# Designing a nanobody against a Bacillaceae DUF1040 family protein

Target, a DUF1040 family protein from Bacillaceae: MNEKKRETERINRMLRLFQEIWETNSDMRFFQLMDMLQREYASKKNGYGKREGFELDSKGYKFPISFVDLFYLEDNVFEEFLQEYINEVENRK

Starting nanobody, numbered sequentially along the chain: EVQLVESGGGLVQAGGSLRLSCVASGILLRLYRIAWYRQPPGNERDWVATILYNDILYADSVKGRFTVSRDNAKNTLYLQMNSLEPEDTATYYCWDSEHRIWGQGTLVTVSS

Predicted structure:
């Protein structure tokens, strides 16, 4: 069975979009930025990918957390979101 | 050094409102998961709400009555408490999950 290859040129496009966003949020670590962008995506897409769990605090008390799982999201869909995110931030200036 | 300082607690009648503040130094609140907890007299600390970026979660017991917000310019987290009930009487704490730092707490007393 032959699978379609994803276009290689998307890599540079998406990396440039990600770089632009990160440069305006340069006080975030890489994975903080990724976590933030995933949550922004879920927020705009009616909670797509959102999962719930819990953590224990330093005194052992349980508190709920959430995270966003975009493992199955295709790159072209996320690329469109990144562009929309940039456009919305620019329009708020 | 990371510090969190709560304020705004006091005595209020049932049905009333109160706004708590948590001012941070040594960190930028917008980067980290910050939670509000409360400890009723003689009881364990209970989770109230958590904010991470723009993602906010609430305990069922306060949903619809309490609102978390953040002022990034003042590096301050707020807890707006409306429709207060005597069961909301507690010392309220803010907590930073990454640095594992608690504030000193601010006492809220809701009289019937």
């Amino acid at each position: 069975m032959n699978e379609k290859k994803r276009e290689t040129e998307r890599i540079n496009r998406m990396l440039r979009l990600f770089q632009e966003i990160w440069e305006t949020n340069s006080d975030m670590r890489f994975f903080q930025l990724m976590d933030m962008l995933q949550r922004e995506y879920a927020s705009k897409k009616n909670g797509y990918g959102k999962r719930e769990g819990f953590e224990l605090d330093s005194k052992g008390y349980k508190f709920p957390i959430s995270f966003v799982d975009l493992f199955y999201l295709e790159d072209n869909v996320f690329e469109e979101f990144l562009q929309e995110y940039i456009n919305e931030v620019e329009n708020r200036k | 050094e990371v510090q969190l300082v709560e304020s705004g607690g006091g005595l209020v009648q049932a049905g009333g409102s109160l706004r708590l503040s948590c001012v941070a130094s040594g960190i930028l609140l917008r980067l980290y998961r910050i939670a509000w907890y409360r400890q009723p007299p003689g009881n364990e600390r209970d989770w109230v709400a958590t904010i991470l970026y723009n993602d906010i979660l609430y305990a069922d017991s306060v949903k619809g009555r309490f609102t978390v917000s953040r002022d990034n310019a003042k590096n301050t987290l707020y807890l707006q408490m409306n429709s207060l009930e005597p069961e909301d009487t507690a010392t309220y704490y803010c907590w930073d999950s990454e640095h594992r730092i608690w504030g000193q707490g601010t006492l809220v007393t809701v009289s019937s």

All structures and outcomes here are computed predictions that have not been tested by experiment.

## Step 1: L28F

Binder Leu28, in CDR1, only grazes target Asp27. What does L28F do?

Result: The calculation is indifferent, and the starting design remains the reference. Phenylalanine also just grazes Asp27, so its ring apparently adds little.

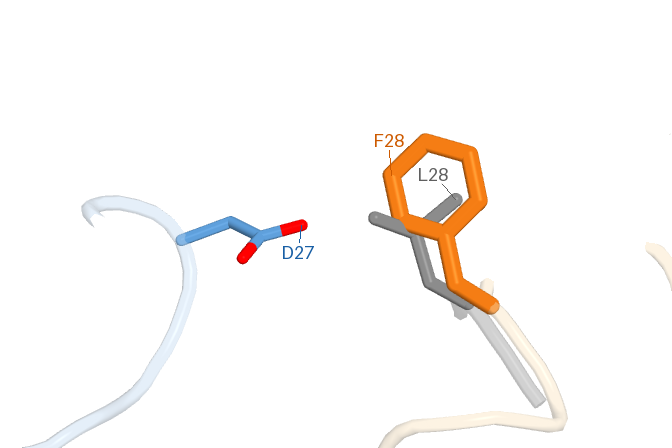
L28F beside target Asp27, with the old side chain gray, the new one orange and the target blue. Each close-up shows one of several predicted models, with close polar atoms joined by dashes; the description keeps to bonds found in a majority of the models.

## Step 2: Y53G

In CDR2, binder Tyr53 lies against target Met28, Asp35, Met36 and Arg39, hydrogen bonding to Asp35 and the Gln32 backbone. How does Y53G fare?

Result: There is no clear predicted gain or loss, and the reference stays. Glycine makes no lasting contact, while binder Leu57 picks up target Pro64. Despite its contacts, the tyrosine seems dispensable.

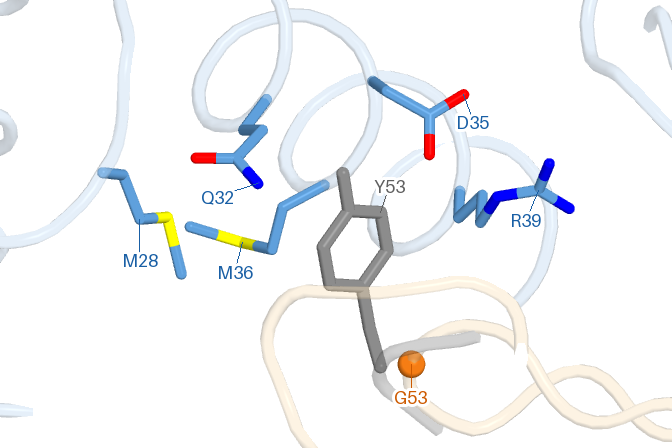
Y53G with target Met28, Gln32, Asp35, Met36 and Arg39.

## Step 3: L52Q

Binder Leu52, in CDR2, rests against target Arg39. What follows from L52Q?

Result: The predicted gain is large, and this becomes the reference. Gln52 still rests on target Arg39 and hydrogen bonds to both it and Asp35. An amide can donate and accept hydrogen bonds, which probably suits this oppositely charged pair. Binder Tyr53 also trades target Met28 and Gln32 for Glu40, and binder Arg33 no longer sits near the like charge of Arg39.

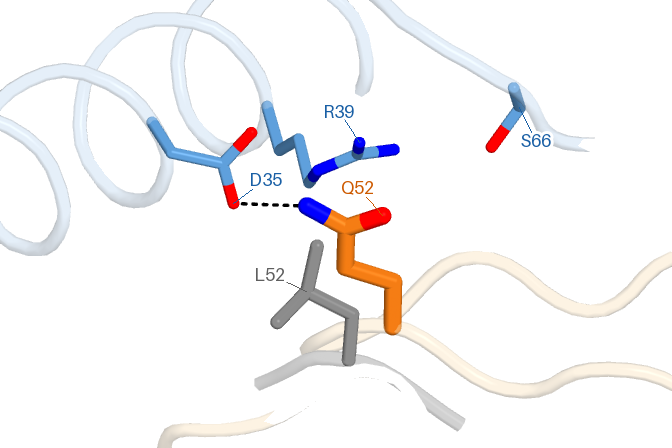
L52Q with target Asp35, Arg39 and Ser66.

## Step 4: N54F+D55N

In CDR2, binder Asn54 brushes target Arg39 and Ser43, while binder Asp55 forms salt bridges with target Arg39 and Lys50. What does N54F+D55N do?

Result: The pair is strongly disfavored by the calculation and is dropped. The nanobody shifts, with its Phe54 against target Met36 and Glu40 and its Asn55 hydrogen bonded to target Ser43. Binder Arg33 and Trp47 leave target Phe63. The lost salt bridges are a plausible cause, though this step cannot separate the changes.

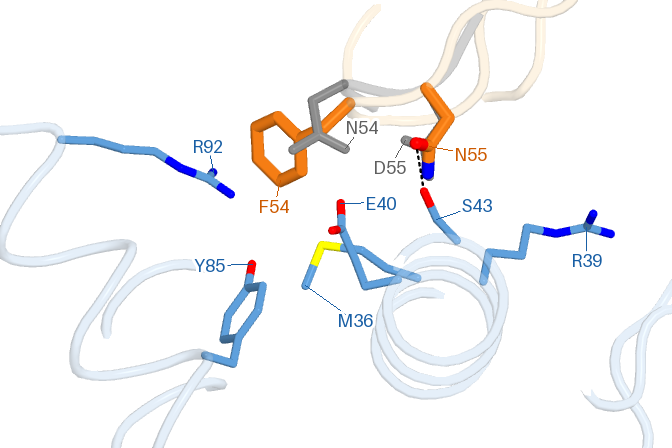
N54F+D55N near target Met36, Arg39, Glu40 and Ser43, with the old binder laid onto the new pose.

## Step 5: Y53M

Binder Tyr53 now touches target Met36, Arg39 and Glu40, hydrogen bonding to the last. Does Y53M matter?

Result: It comes out about even and is not kept. Methionine lies against target Gln32, Met36 and Arg39, suggesting that neither the ring nor its hydrogen bond is essential.

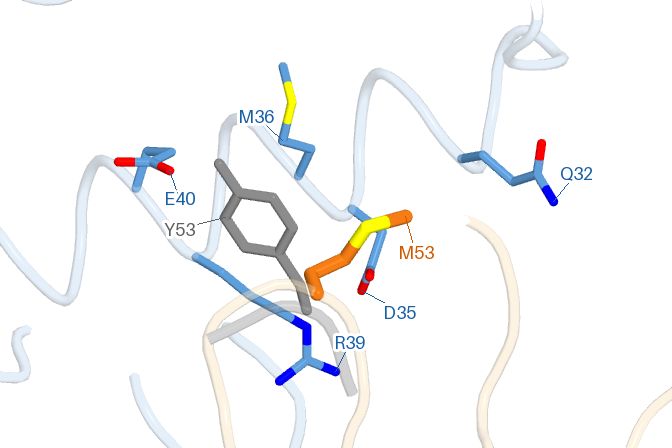
Y53M with target Gln32, Met36, Arg39 and Glu40.

## Step 6: L28I

Binder Leu28 still makes only glancing contact with target Asp27. What about L28I?

Result: The prediction hardly moves, so leucine stays. Isoleucine sits more firmly against Asp27, but a hydrocarbon probably gains little beside a carboxylate.

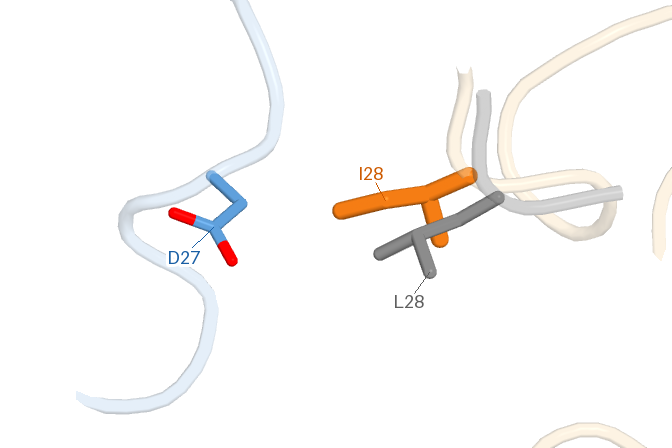
L28I with target Asp27.

## Step 7: Q52R

Binder Gln52 hydrogen bonds to target Asp35 and Arg39. How does Q52R compare?

Result: It is expected to hurt badly, and glutamine is retained. Arginine forms a salt bridge with Asp35 but brings its positive charge close to Arg39, and repulsion probably outweighs the new pairing. Binder Trp95 and Trp102 also lose their contacts with target Ser58.

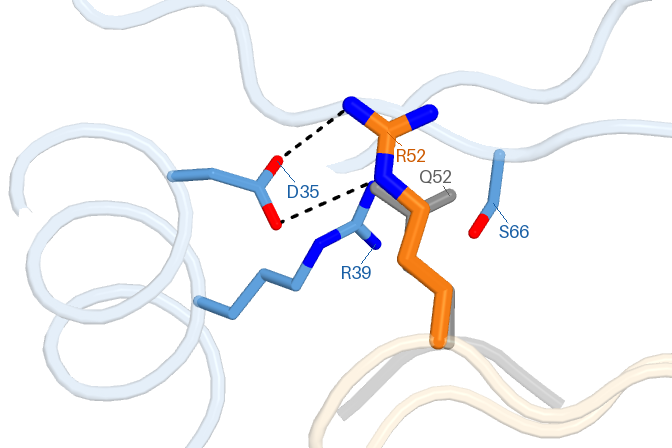
Q52R with target Asp35, Arg39 and Ser66.

## Step 8: D55N

Binder Asp55 lies against target Arg39 and pairs with its charge and that of target Lys50. What does D55N do alone?

Result: A large predicted loss leaves the reference in place. The nanobody cannot be positioned reliably, so no new contacts can be described. Asparagine is similar in size but neutral, which points to the negative charge as the important feature.

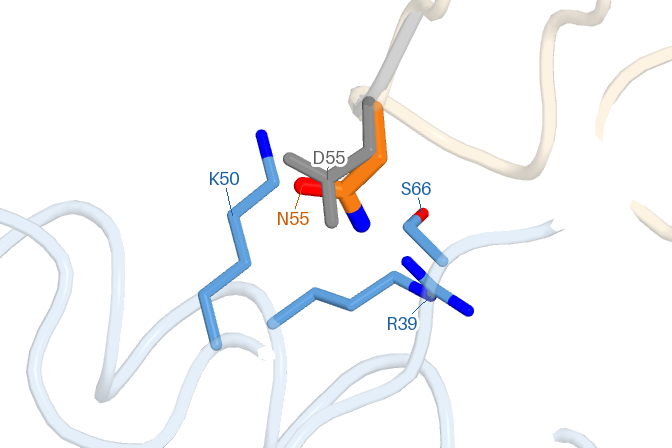
D55N laid onto the earlier design's pose, with target Arg39, Lys50 and Ser66.

## Step 9: L57Y+S97A

Binder Leu57, in CDR2, nestles against target Glu52, Pro64, Ile65 and Ser66. Binder Ser97, in CDR3, skims target Glu55 and Phe63. How does L57Y+S97A fare?

Result: The calculation strongly disfavors it, and neither change is kept. Tyr57 touches Pro64 and hydrogen bonds to Ser66, while Ala97 meets Phe63. Binder Gln52 gives up its hydrogen bonds to target Asp35 and Arg39 for the Ser66 backbone. That may explain the loss, though neither change is isolated here.

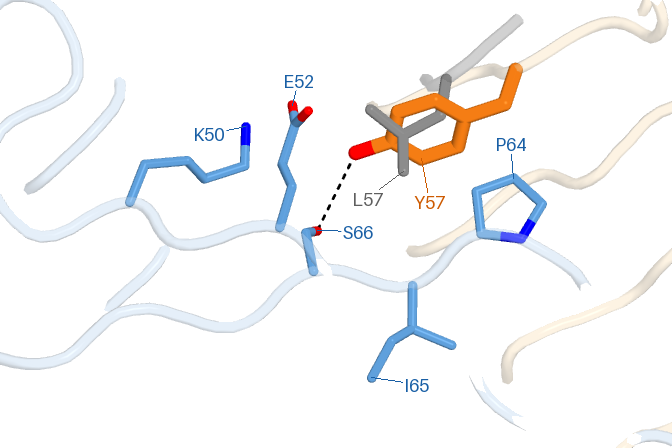
L57Y with target Lys50, Glu52, Pro64, Ile65 and Ser66.

## Step 10: L57F

With binder Leu57 against target Glu52, Pro64, Ile65 and Ser66, what does L57F do?

Result: This is a large predicted loss, so leucine stays. Phenylalanine touches the same residues, yet binder Gln52 again switches its hydrogen bonding from target Asp35 and Arg39 to the Ser66 backbone. An aromatic ring here seems to disturb the neighboring polar network.

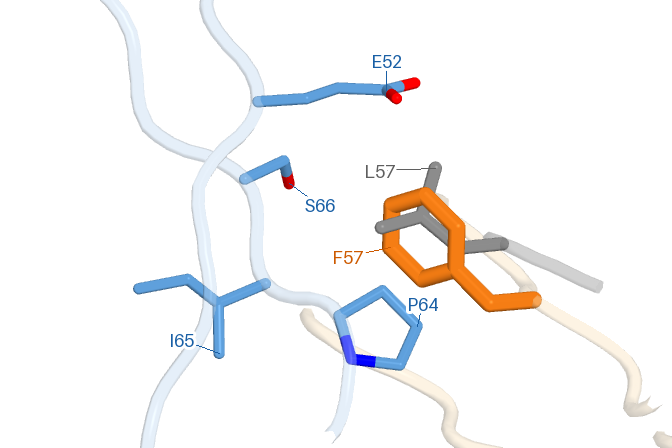
L57F with target Glu52, Pro64, Ile65 and Ser66.

## Step 11: R100T

Binder Arg100, in CDR3, lightly brushes target Leu56, Asp57 and Ser58. What is the effect of R100T?

Result: It is neutral in the calculation and is not adopted. Threonine has no persistent target contact, so the arginine's light touch probably contributes little.

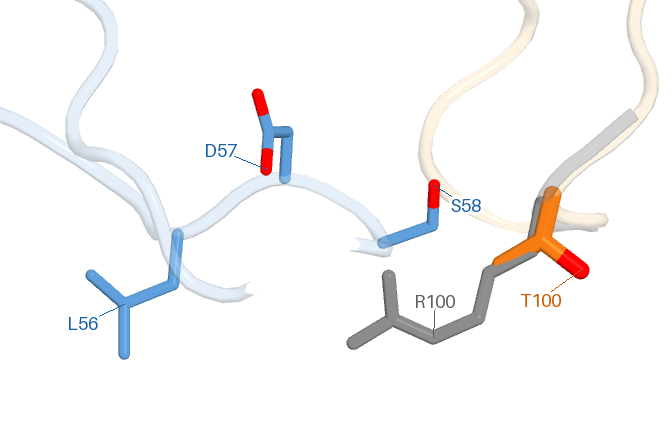
R100T with target Leu56, Asp57 and Ser58.

## Step 12: L31N

In CDR1, binder Leu31 leans on target Met28, and its backbone hydrogen bonds to target Gln32. How does L31N compare?

Result: It is favored by the calculation and joins L52Q in the reference. Asparagine keeps both contacts and adds a hydrogen bond to target Asp27. Binder Leu28 settles against Asp27 and binder Arg30 hydrogen bonds to target Asn25, although contacts with target Glu52 and Ser58 are lost elsewhere. A small polar residue probably fits this polar target loop better.

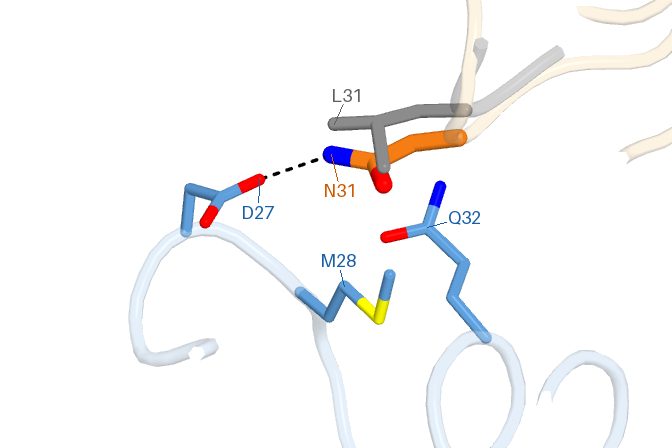
L31N with target Asp27, Met28 and Gln32.

## Step 13: Y53V+D55K

Binder Tyr53 contacts target Met36, Arg39 and Glu40, and binder Asp55 bridges target Arg39 and Lys50. What follows from Y53V+D55K?

Result: The pair is expected to hurt severely and is discarded. No dependable placement of the nanobody emerges. A lysine facing two positive residues is the likelier culprit, given the earlier tolerance at position 53, but its effect is not isolated.

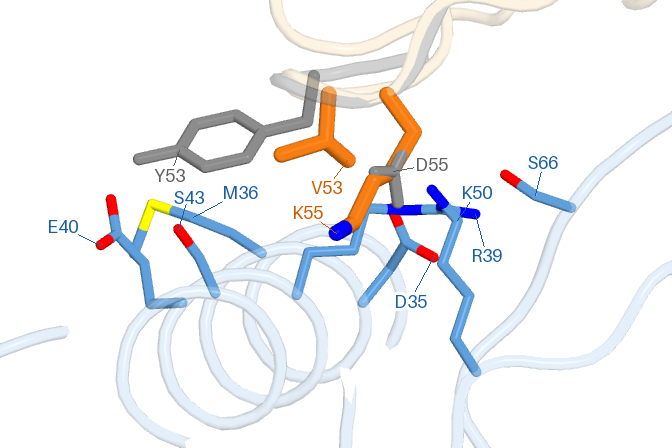
Y53V+D55K laid onto the earlier design's pose, with target Met36, Arg39, Glu40 and Lys50.

## Step 14: L57Q

Binder Leu57 now rests on target Pro64, Ile65 and Ser66. What does L57Q do?

Result: It brings a predicted loss, and the reference holds. Glutamine still touches Pro64 and Ile65 and hydrogen bonds to the Ser66 backbone, while binder Glu44 loses a salt bridge with target Lys59. The nonpolar proline and isoleucine may prefer leucine to an amide.

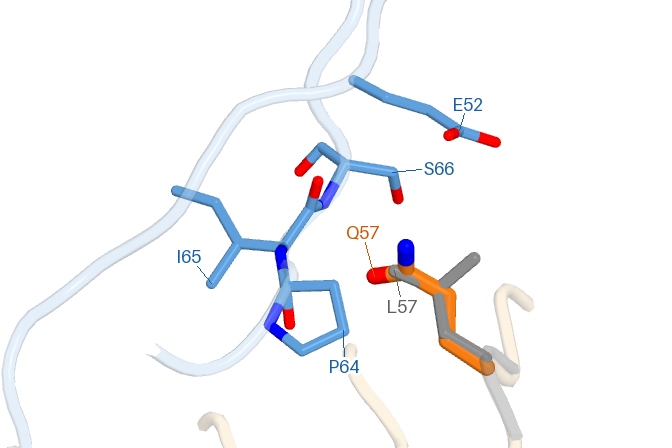
L57Q with target Glu52, Pro64, Ile65 and Ser66.

## Step 15: R100T

Binder Arg100 still skims target Leu56, Asp57 and Ser58. How does R100T fare with L31N present?

Result: Again it is expected neither to help nor to hurt, and arginine stays. Threonine finds no steady partner, consistent with a peripheral position.

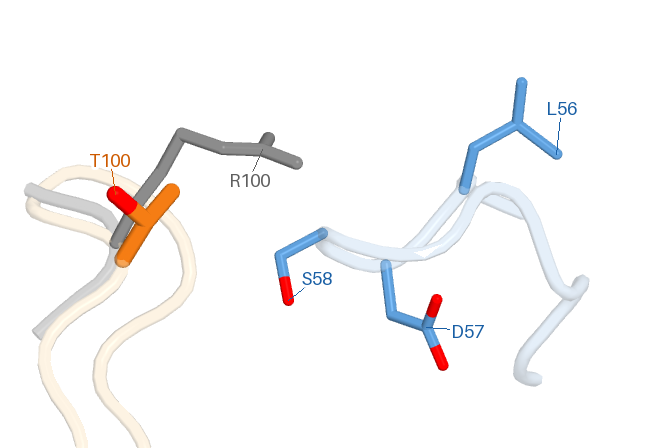
R100T beside target Leu56, Asp57 and Ser58.

## Step 16: N31W+Y32Q

Binder Asn31 touches target Met28 and hydrogen bonds to target Asp27 and Gln32. Its CDR1 neighbor Tyr32 grazes target Arg29 and Gln32. What does N31W+Y32Q do?

Result: The pair is disfavored by the calculation and set aside. Tryptophan lies on target Met28 and Met36 without either hydrogen bond, and the new glutamine scarcely reaches target Gln32. The contacts that binder Leu28 and Arg30 gained in step 12 disappear. Losing this polar network may be responsible, but either change could contribute.

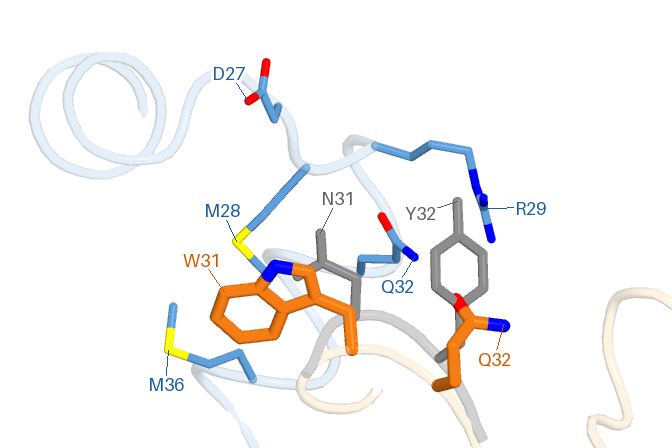
N31W+Y32Q with target Asp27, Met28, Arg29, Gln32 and Met36.

## Step 17: Q52L

Binder Gln52 links target Asp35 and Arg39 through hydrogen bonds. What does Q52L do in the current reference?

Result: The predicted loss is large, so glutamine remains. Leucine touches Arg39 but makes neither bond, and binder Arg33 again approaches that positive residue. This mirrors step 3, supporting the inference that the site suits a neutral polar group.

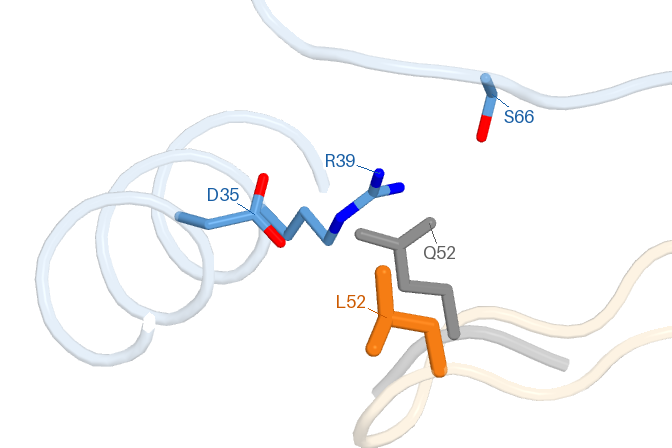
Q52L with target Asp35, Arg39 and Ser66.

## Step 18: Y53W+N54R

Binder Tyr53 lies against target Met36, Arg39 and Glu40, hydrogen bonding to Glu40, while binder Asn54 just reaches target Arg39 and Ser43. How does Y53W+N54R fare?

Result: The pair is expected to help and enters the reference. Tryptophan covers target Met28, Met36 and Arg39 and keeps a hydrogen bond to Glu40. Arginine forms a salt bridge with Glu40 and lies against Ser43, hydrogen bonding to it. Both the ring's packing and the charge pairing may contribute, and neither can be credited alone.

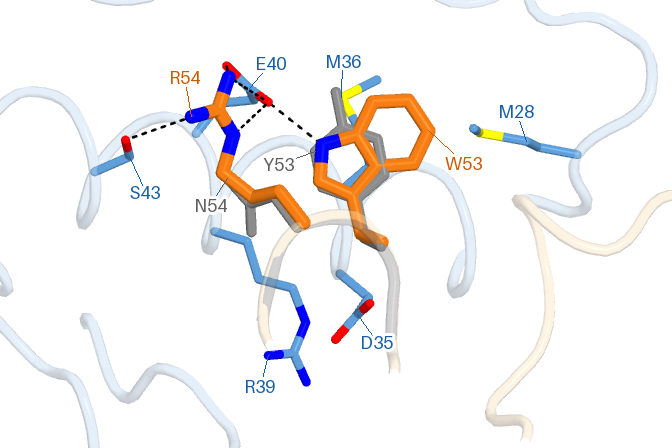
Y53W+N54R with target Met28, Met36, Arg39, Glu40 and Ser43.

## The final design

The best design carries L31N+L52Q+Y53W+N54R, a large predicted gain over the start, and its interface is modelled with confidence.

Final sequence: EVQLVESGGGLVQAGGSLRLSCVASGILLRNYRIAWYRQPPGNERDWVATIQWRDILYADSVKGRFTVSRDNAKNTLYLQMNSLEPEDTATYYCWDSEHRIWGQGTLVTVSS

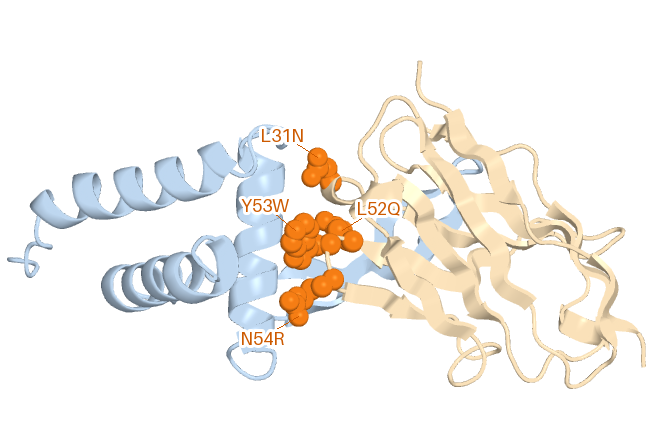
The final complex, with the target pale blue, the binder pale orange and side chains that differ from the start as orange spheres.

## What this target wants from a binder

The predictions favor a CDR2 matched to the target's charges: a neutral glutamine at binder position 52 for target Asp35 and Arg39, and a negative aspartate at 55 for target Arg39 and Lys50. At 57 they favor leucine against target Pro64 and Ile65. Binder position 53 is tolerant, though tryptophan there together with arginine at 54 is favored near target Met36 and Glu40. In CDR1, asparagine at 31 suits target Asp27.

The modelled interface also uses binder Trp47 and Trp95 against target Phe63, and salt bridges from binder Arg30, Arg33 and Glu98 to target Asp27, Glu55 and Arg29, respectively. These positions are never varied, so their importance is untested. The changes tried at binder positions 28 and 100 make little difference.

The predictions argue against removing the binder's negative charge at 55, placing leucine or arginine at 52, putting an aromatic ring or glutamine at 57, or combining tryptophan at 31 with glutamine at 32.